# Nanobody variants against a MIP18 family-like domain-containing protein

The target was a MIP18 family-like domain-containing protein from Actinomycetes.

Target sequence: MTTPTTPSPTTVADVEEAMRDVIDPELGINVVDLGLVYGIMLEQNTAVIDMTLTSAACPLTDVIEDQSAQALDGLVDGFRINWVWMPPWGPEKITSDGREQMRALGFNI

Starting nanobody, numbered sequentially rather than by an antibody scheme: QLQLVESGGGLVQAGGSMRLSCAASRNIGNLLAGWHRQAPGKQRELVAKIFWHYTWYADSVKGRFTISRDNTKNTVYLQMNSLKVEDTAVYYCAAADSDTVREYWGQGTQVTVSS

All structures and binding outcomes here were computed, and none was measured experimentally.

## 1. L31M/V101I

L31M/V101I was predicted to bind worse than the starting nanobody, which served as the reference. The swaps put a flexible methionine in CDR1 and a slightly larger branched side chain in CDR3. Neither design could be placed reliably on the target, so contacts could not explain the difference.

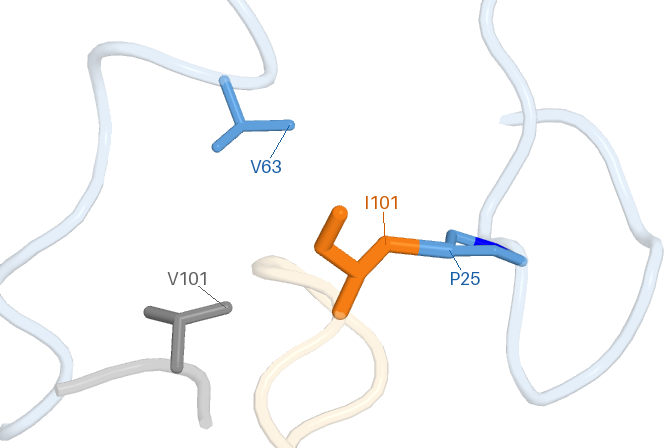
V101I near target Pro25 and Val63, with the old binder laid onto the new pose, the old side chain gray, the new one orange and target residues blue. In every panel, a dashed line is a polar contact in that particular model; the discussion ignores those that don't recur across predictions.

## 2. F51M/R102Y

The prediction for F51M/R102Y was weaker binding. CDR2 lost an aromatic ring, while CDR3 gained one in place of a positive charge. The binding geometry was uncertain, and neither swap could be blamed individually.

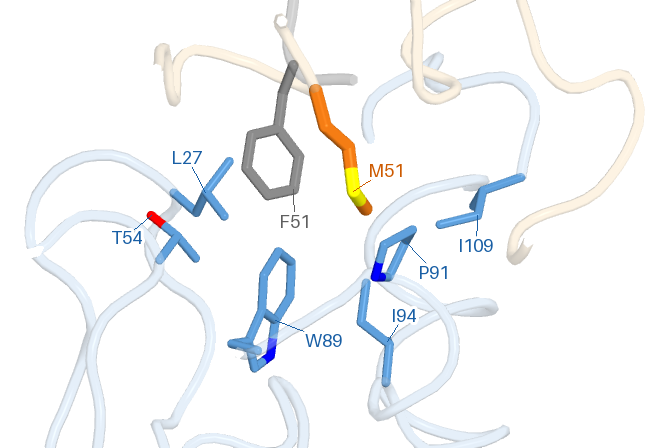
F51M with target Leu27, Thr54, Trp89 and Pro91.

## 3. W52Y/A96F

W52Y/A96F was predicted to be harmful. It shrank an aromatic side chain in CDR2 and replaced a methyl group in CDR3 with a much bulkier one. With no dependable model of either complex, the cause stayed open.

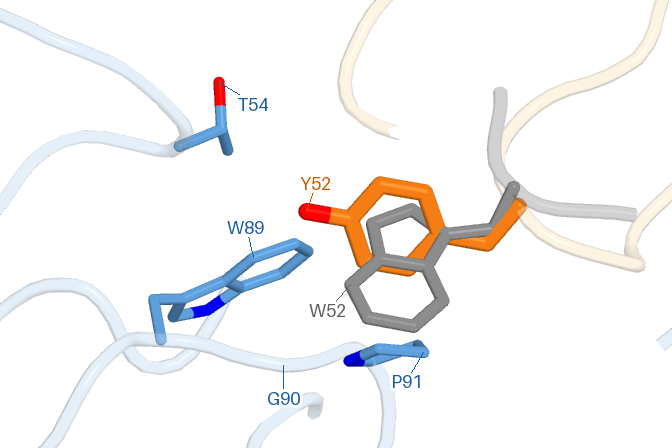
W52Y beside target Thr54, Trp89, Gly90 and Pro91.

## 4. T55L/A96V

Predicted binding fell with T55L/A96V. Both swaps added aliphatic bulk, one in CDR2 and one in CDR3, and the first also removed a hydroxyl. The extra hydrophobic surface did not produce a well-defined complex.

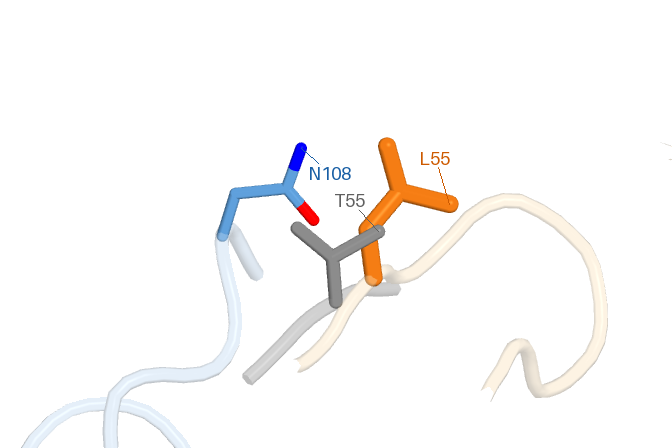
T55L next to target Asn108.

## 5. F51Y/T55W

F51Y/T55W was expected to bind worse than the reference. This mutant added a hydroxyl to one CDR2 ring and introduced a large indole four residues along. Its position on the target was too uncertain to support a structural explanation.

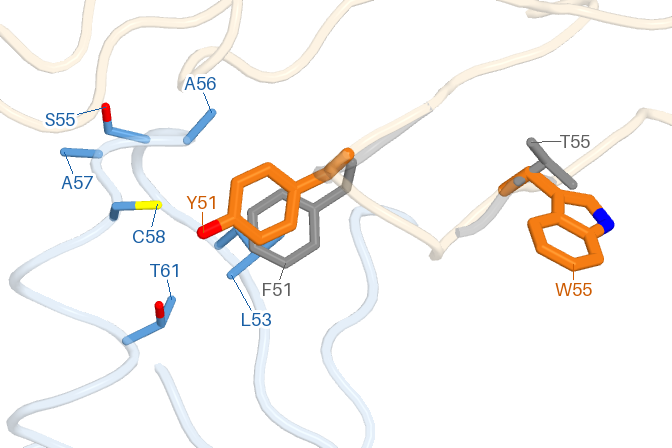
F51Y/T55W near target Leu53, Ser55 and Cys58, with the old binder superimposed on the new pose.

## 6. S98M/V101L

The CDR3 pair S98M/V101L was predicted to be harmful. A small polar serine became a long nonpolar methionine, and a valine grew into leucine. No trustworthy contacts emerged, and the starting nanobody remained the reference.

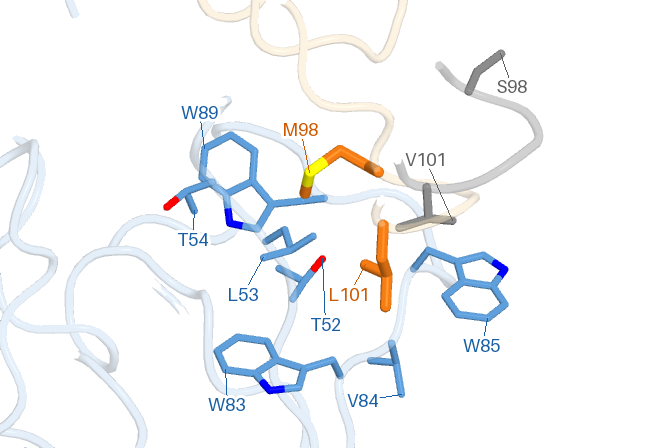
S98M/V101L near target Thr54, Trp83, Trp85 and Trp89, with the old binder laid onto the new pose.

## 7. Y54I/A96W

Y54I/A96W was predicted to bind far better, and it became the reference. Unlike its parent, it adopted a well-defined pose. In CDR2, Ile54 nestled against target Pro91, Met102, Phe107 and Ile109, a nonpolar cluster drawn from both helix and loop. In CDR3, Trp96 lay against the target loop residues Pro25 and Glu26.

A branched hydrocarbon suits such a greasy cluster, and an indole offers a broad face to a proline ring. The two swaps plausibly anchored the nanobody at separate patches, although their individual contributions could not be told apart.

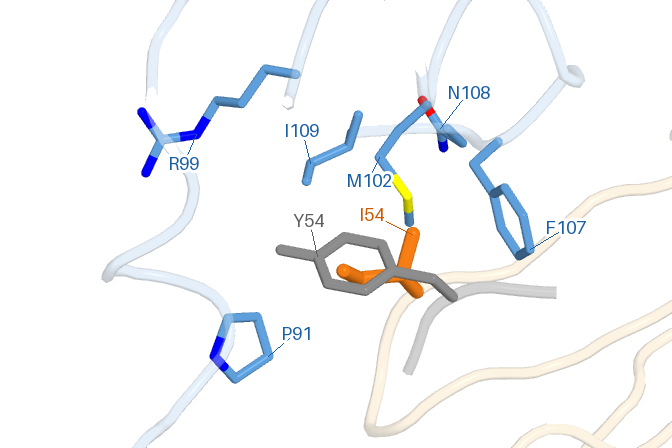
Y54I among target Pro91, Met102, Phe107 and Ile109.

## 8. K49L/I54M

A large loss of binding was predicted for K49L/I54M. In the reference, the binder's Lys49 leaned on target Phe107, while its Ile54 met the nonpolar cluster. With both CDR2 residues replaced, the pose became unreliable. Both new side chains were hydrophobic, which suggested that greasiness alone was insufficient: isoleucine's shape, lysine's reach and charge, or both may have mattered.

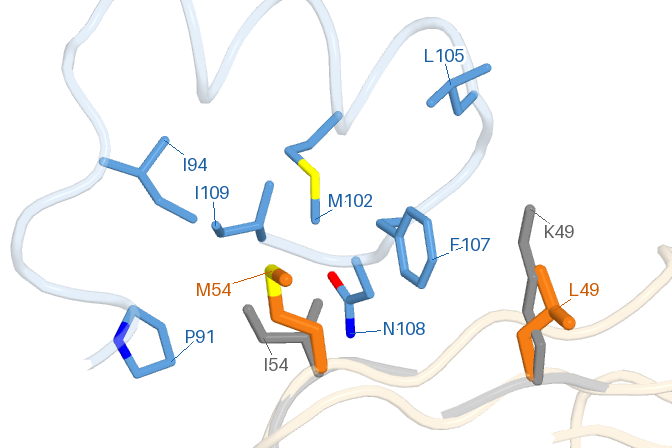
K49L/I54M laid onto the reference pose, with target Pro91, Met102, Leu105, Phe107 and Ile109.

## 9. L31S/D99N

L31S/D99N was predicted to be very helpful, and both swaps were carried forward. Leu31 in CDR1 had rested against target Glu26 and Ser55, whereas Ser31 only grazed Glu26. In CDR3, Asn99 made the same marginal contact with target Ala57 and Pro59 as Asp99 had.

No new contact accounted for the gain. Withdrawing a hydrophobic side chain from a polar patch may have helped, as may removing a negative charge near an acidic target.

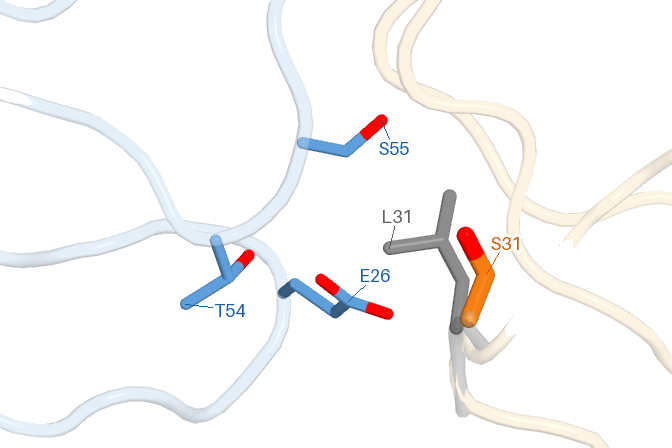
L31S beside target Glu26, Thr54 and Ser55.

## 10. W52M/V101A

W52M/V101A was predicted to bind far worse. Trp52 in CDR2 had spanned target Trp89, Gly90 and Pro91, but methionine reached only Pro91. Val101 in CDR3 had bridged the target's loop residue Pro25 and its helical Pro59 and Leu60, but alanine kept only Leu60. Thinner packing at two separate patches was the likely cause.

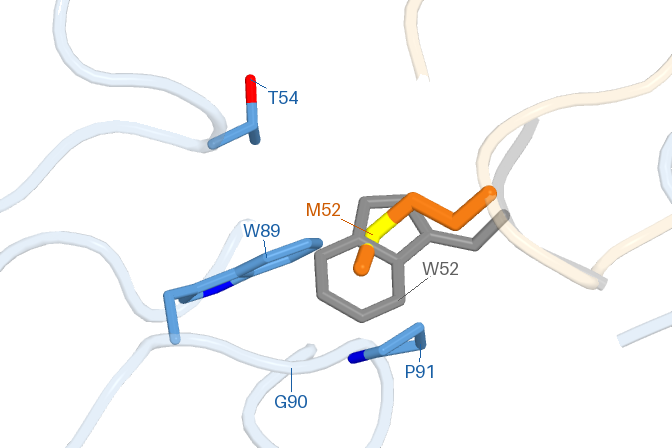
W52M with target Thr54, Trp89, Gly90 and Pro91.

## 11. W56G

Predicted binding improved with the single swap W56G, which joined the reference. Trp56 in CDR2 had pressed against target Gly106 and Phe107, while glycine merely brushed those residues and Asn108. Meanwhile, the binder's Lys49 gained packing against target Gly106.

Removing the indole may have let Lys49 settle closer to this target loop, or glycine may have eased the CDR2 backbone. A large side chain could evidently touch the target and still be a liability in the model.

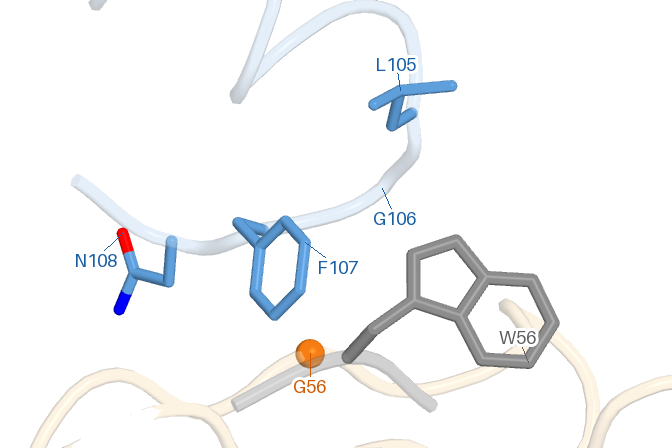
W56G alongside target Leu105, Gly106, Phe107 and Asn108.

## 12. F51Y

F51Y was predicted to be harmless but offered no advantage, so the reference kept phenylalanine. Phe51 in CDR2 sat among target Glu26, Leu27, Thr54, Trp89 and Phe107, and tyrosine retained all of these except Thr54. The shared ring apparently did the work, with the hydroxyl adding no net benefit.

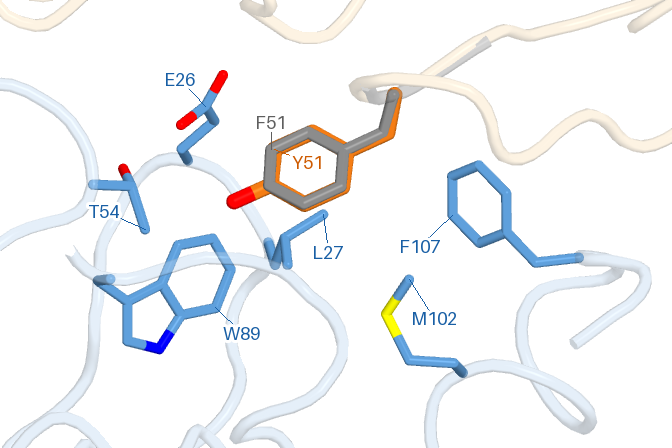
F51Y among target Glu26, Leu27, Thr54, Trp89 and Phe107.

## 13. W52L

On its own, W52L was predicted to be harmful. Leucine held on to target Pro91 but lost Trp89 and Gly90, and the binder's Lys49 also lost its packing against target Gly106. This mutant isolated position 52, suggesting that a smaller aliphatic group could not cover the surface as a flat ring did.

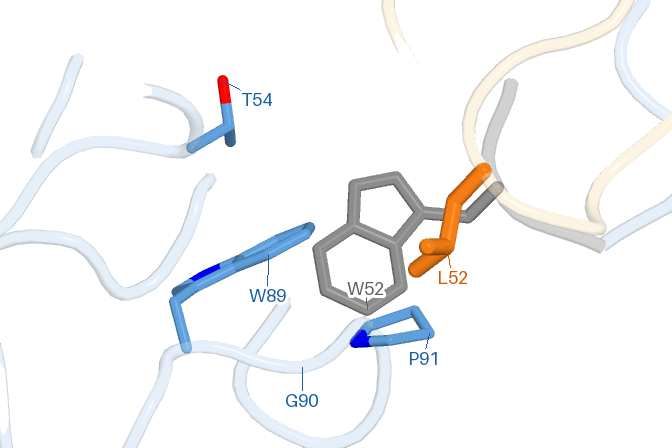
W52L near target Thr54, Trp89, Gly90 and Pro91.

## 14. K49D/W96R

Much weaker binding was predicted for K49D/W96R. The binder's Lys49 had donated a hydrogen bond to the backbone of target Leu105 and lain along Gly106 and Phe107, while its Trp96 had covered target Pro25 and Glu26. The mutant could no longer be placed with confidence.

Aspartate is short and cannot replace lysine as a donor to a backbone carbonyl. Arginine might in principle pair with target Glu26, but it lacks the indole's broad nonpolar face. Either change could have driven the loss.

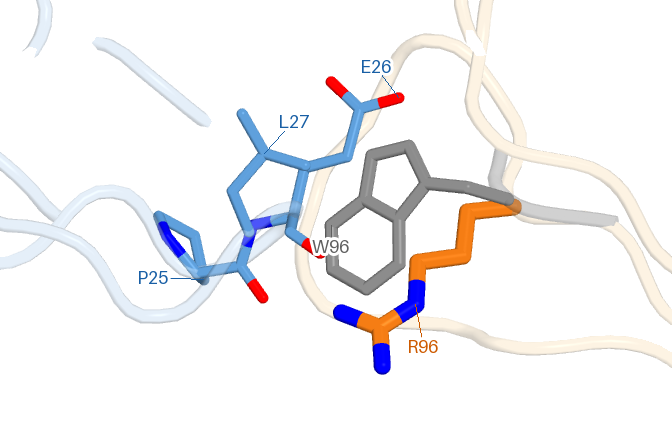
W96R superimposed on the reference pose, with target Pro25, Glu26 and Leu27.

## 15. W52V/I54H

W52V/I54H was predicted to be very harmful. The binder's Val52 touched only target Pro91, giving up Trp89 and Gly90. Its His54 kept target Pro91 and Ile109 and formed a hydrogen bond to the Asn108 backbone, but lost isoleucine's contact with Phe107. The added polar bond seemingly could not repay the nonpolar packing lost across CDR2.

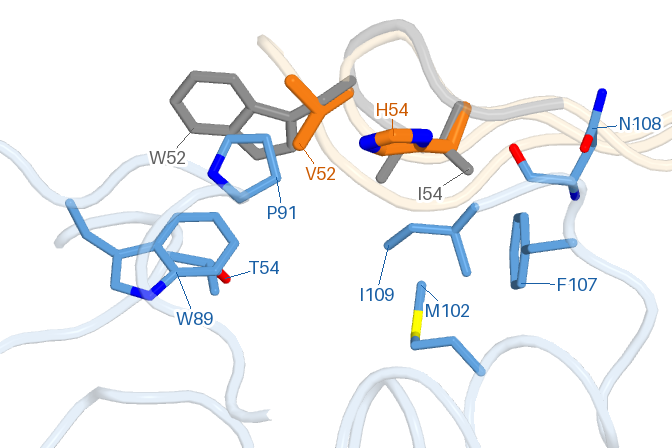
W52V/I54H with target Trp89, Pro91, Phe107, Asn108 and Ile109.

## 16. W52F/W96F

W52F/W96F was predicted to bind about as well as the reference and was not retained. The binder's Phe52 kept target Trp89 and Pro91, losing only Gly90. Its Phe96 kept target Pro25 and Glu26 and added Leu60. Nearby in CDR3, Ser98 gained a hydrogen bond to target Ser55 and packing against Leu60.

Set beside the methionine, leucine and valine mutants at position 52, this result suggested that an aromatic ring mattered more than tryptophan itself. The CDR3 gains could, however, have masked a small cost in CDR2.

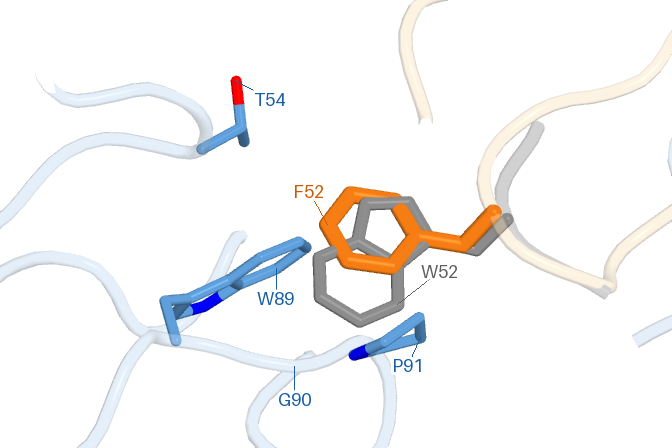
W52F beside target Thr54, Trp89, Gly90 and Pro91.

## 17. I50P/S98Y

Predicted binding dropped steeply with I50P/S98Y. Ile50 in CDR2 had only skimmed target Phe107, and Ser98 in CDR3 had made glancing contact with target Glu26, Ser55 and Ala57. Such light contacts did not explain why the mutant lacked a reliable pose. Proline may have distorted the backbone between the binder's Lys49 and Phe51, or tyrosine may have been too bulky for its site.

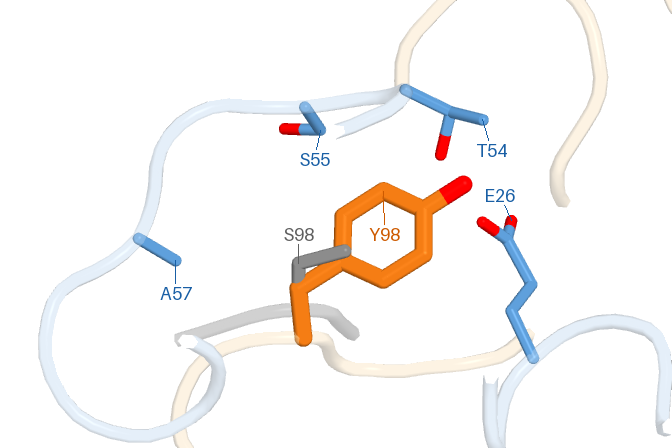
S98Y laid onto the reference pose, near target Glu26, Thr54, Ser55 and Ala57.

## 18. I54P/Y57N

The CDR2 pair I54P/Y57N was predicted to bind far worse. The binder's Ile54 had fitted against target Pro91, Phe107 and Ile109, whereas its Tyr57 had scarcely reached target Gly106. The mutant's placement was uncertain. Proline could have disturbed both packing and loop shape, though a structural role for the lost tyrosine could not be excluded.

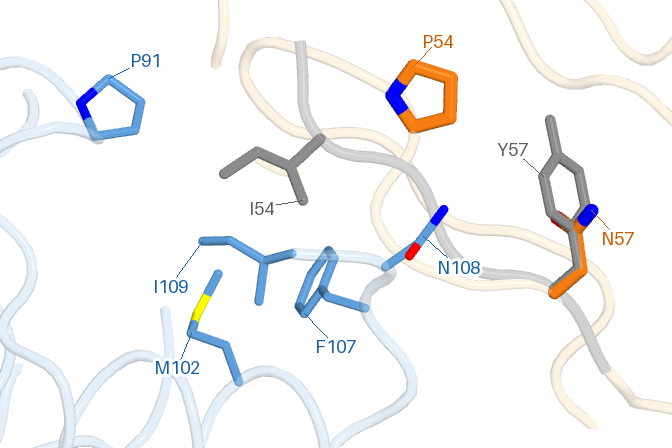
I54P/Y57N superimposed on the reference pose, with target Pro91, Met102, Phe107 and Ile109.

## The final design and what the target favored

The best design was mutant 11, which carried L31S/Y54I/W56G/A96W/D99N relative to the start. It was predicted to bind far better than the starting nanobody, through a confidently modelled interface.

Final sequence: QLQLVESGGGLVQAGGSMRLSCAASRNIGNSLAGWHRQAPGKQRELVAKIFWHITGYADSVKGRFTISRDNTKNTVYLQMNSLKVEDTAVYYCAAWDSNTVREYWGQGTQVTVSS

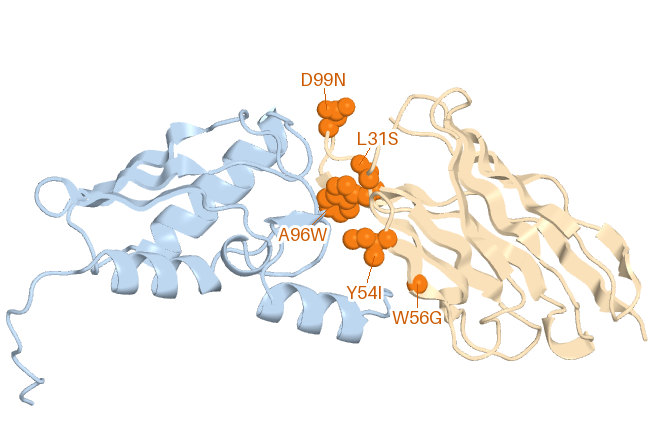
The whole final complex, with the target pale blue, the binder pale orange and side chains that differ from the start as orange spheres.

The predictions favored an interface carried mainly by CDR2. An aromatic ring at binder position 51, phenylalanine or tyrosine, sat where several target loops met. Another at 52, tryptophan or probably phenylalanine, covered target Trp89 and Pro91, with the binder's His53 also resting on that proline. Branched, nonpolar Ile54 suited target Pro91, Phe107 and Ile109. Around this core, the binder's Lys49 hydrogen-bonded to the backbone of target Leu105, and its Thr55 paired backbone to backbone with target Asn108.

In CDR3, the favored arrangement placed an aromatic residue at 96 over target Pro25 and Glu26, and Val101 against target Pro25, Pro59, Leu60 and Val63. In CDR1, Leu32 contacted target Glu26 and Phe107 and used its backbone to hydrogen-bond to that glutamate.

At the margins, the predictions preferred glycine to tryptophan at binder position 56, and favored a small polar Ser31 together with a neutral Asn99. They argued against aliphatic replacements at 52. On the less direct evidence of paired swaps, they also discouraged replacing Lys49 or Ile54, shrinking Val101, and introducing a charge at 96, bulk at 98 or proline within CDR2.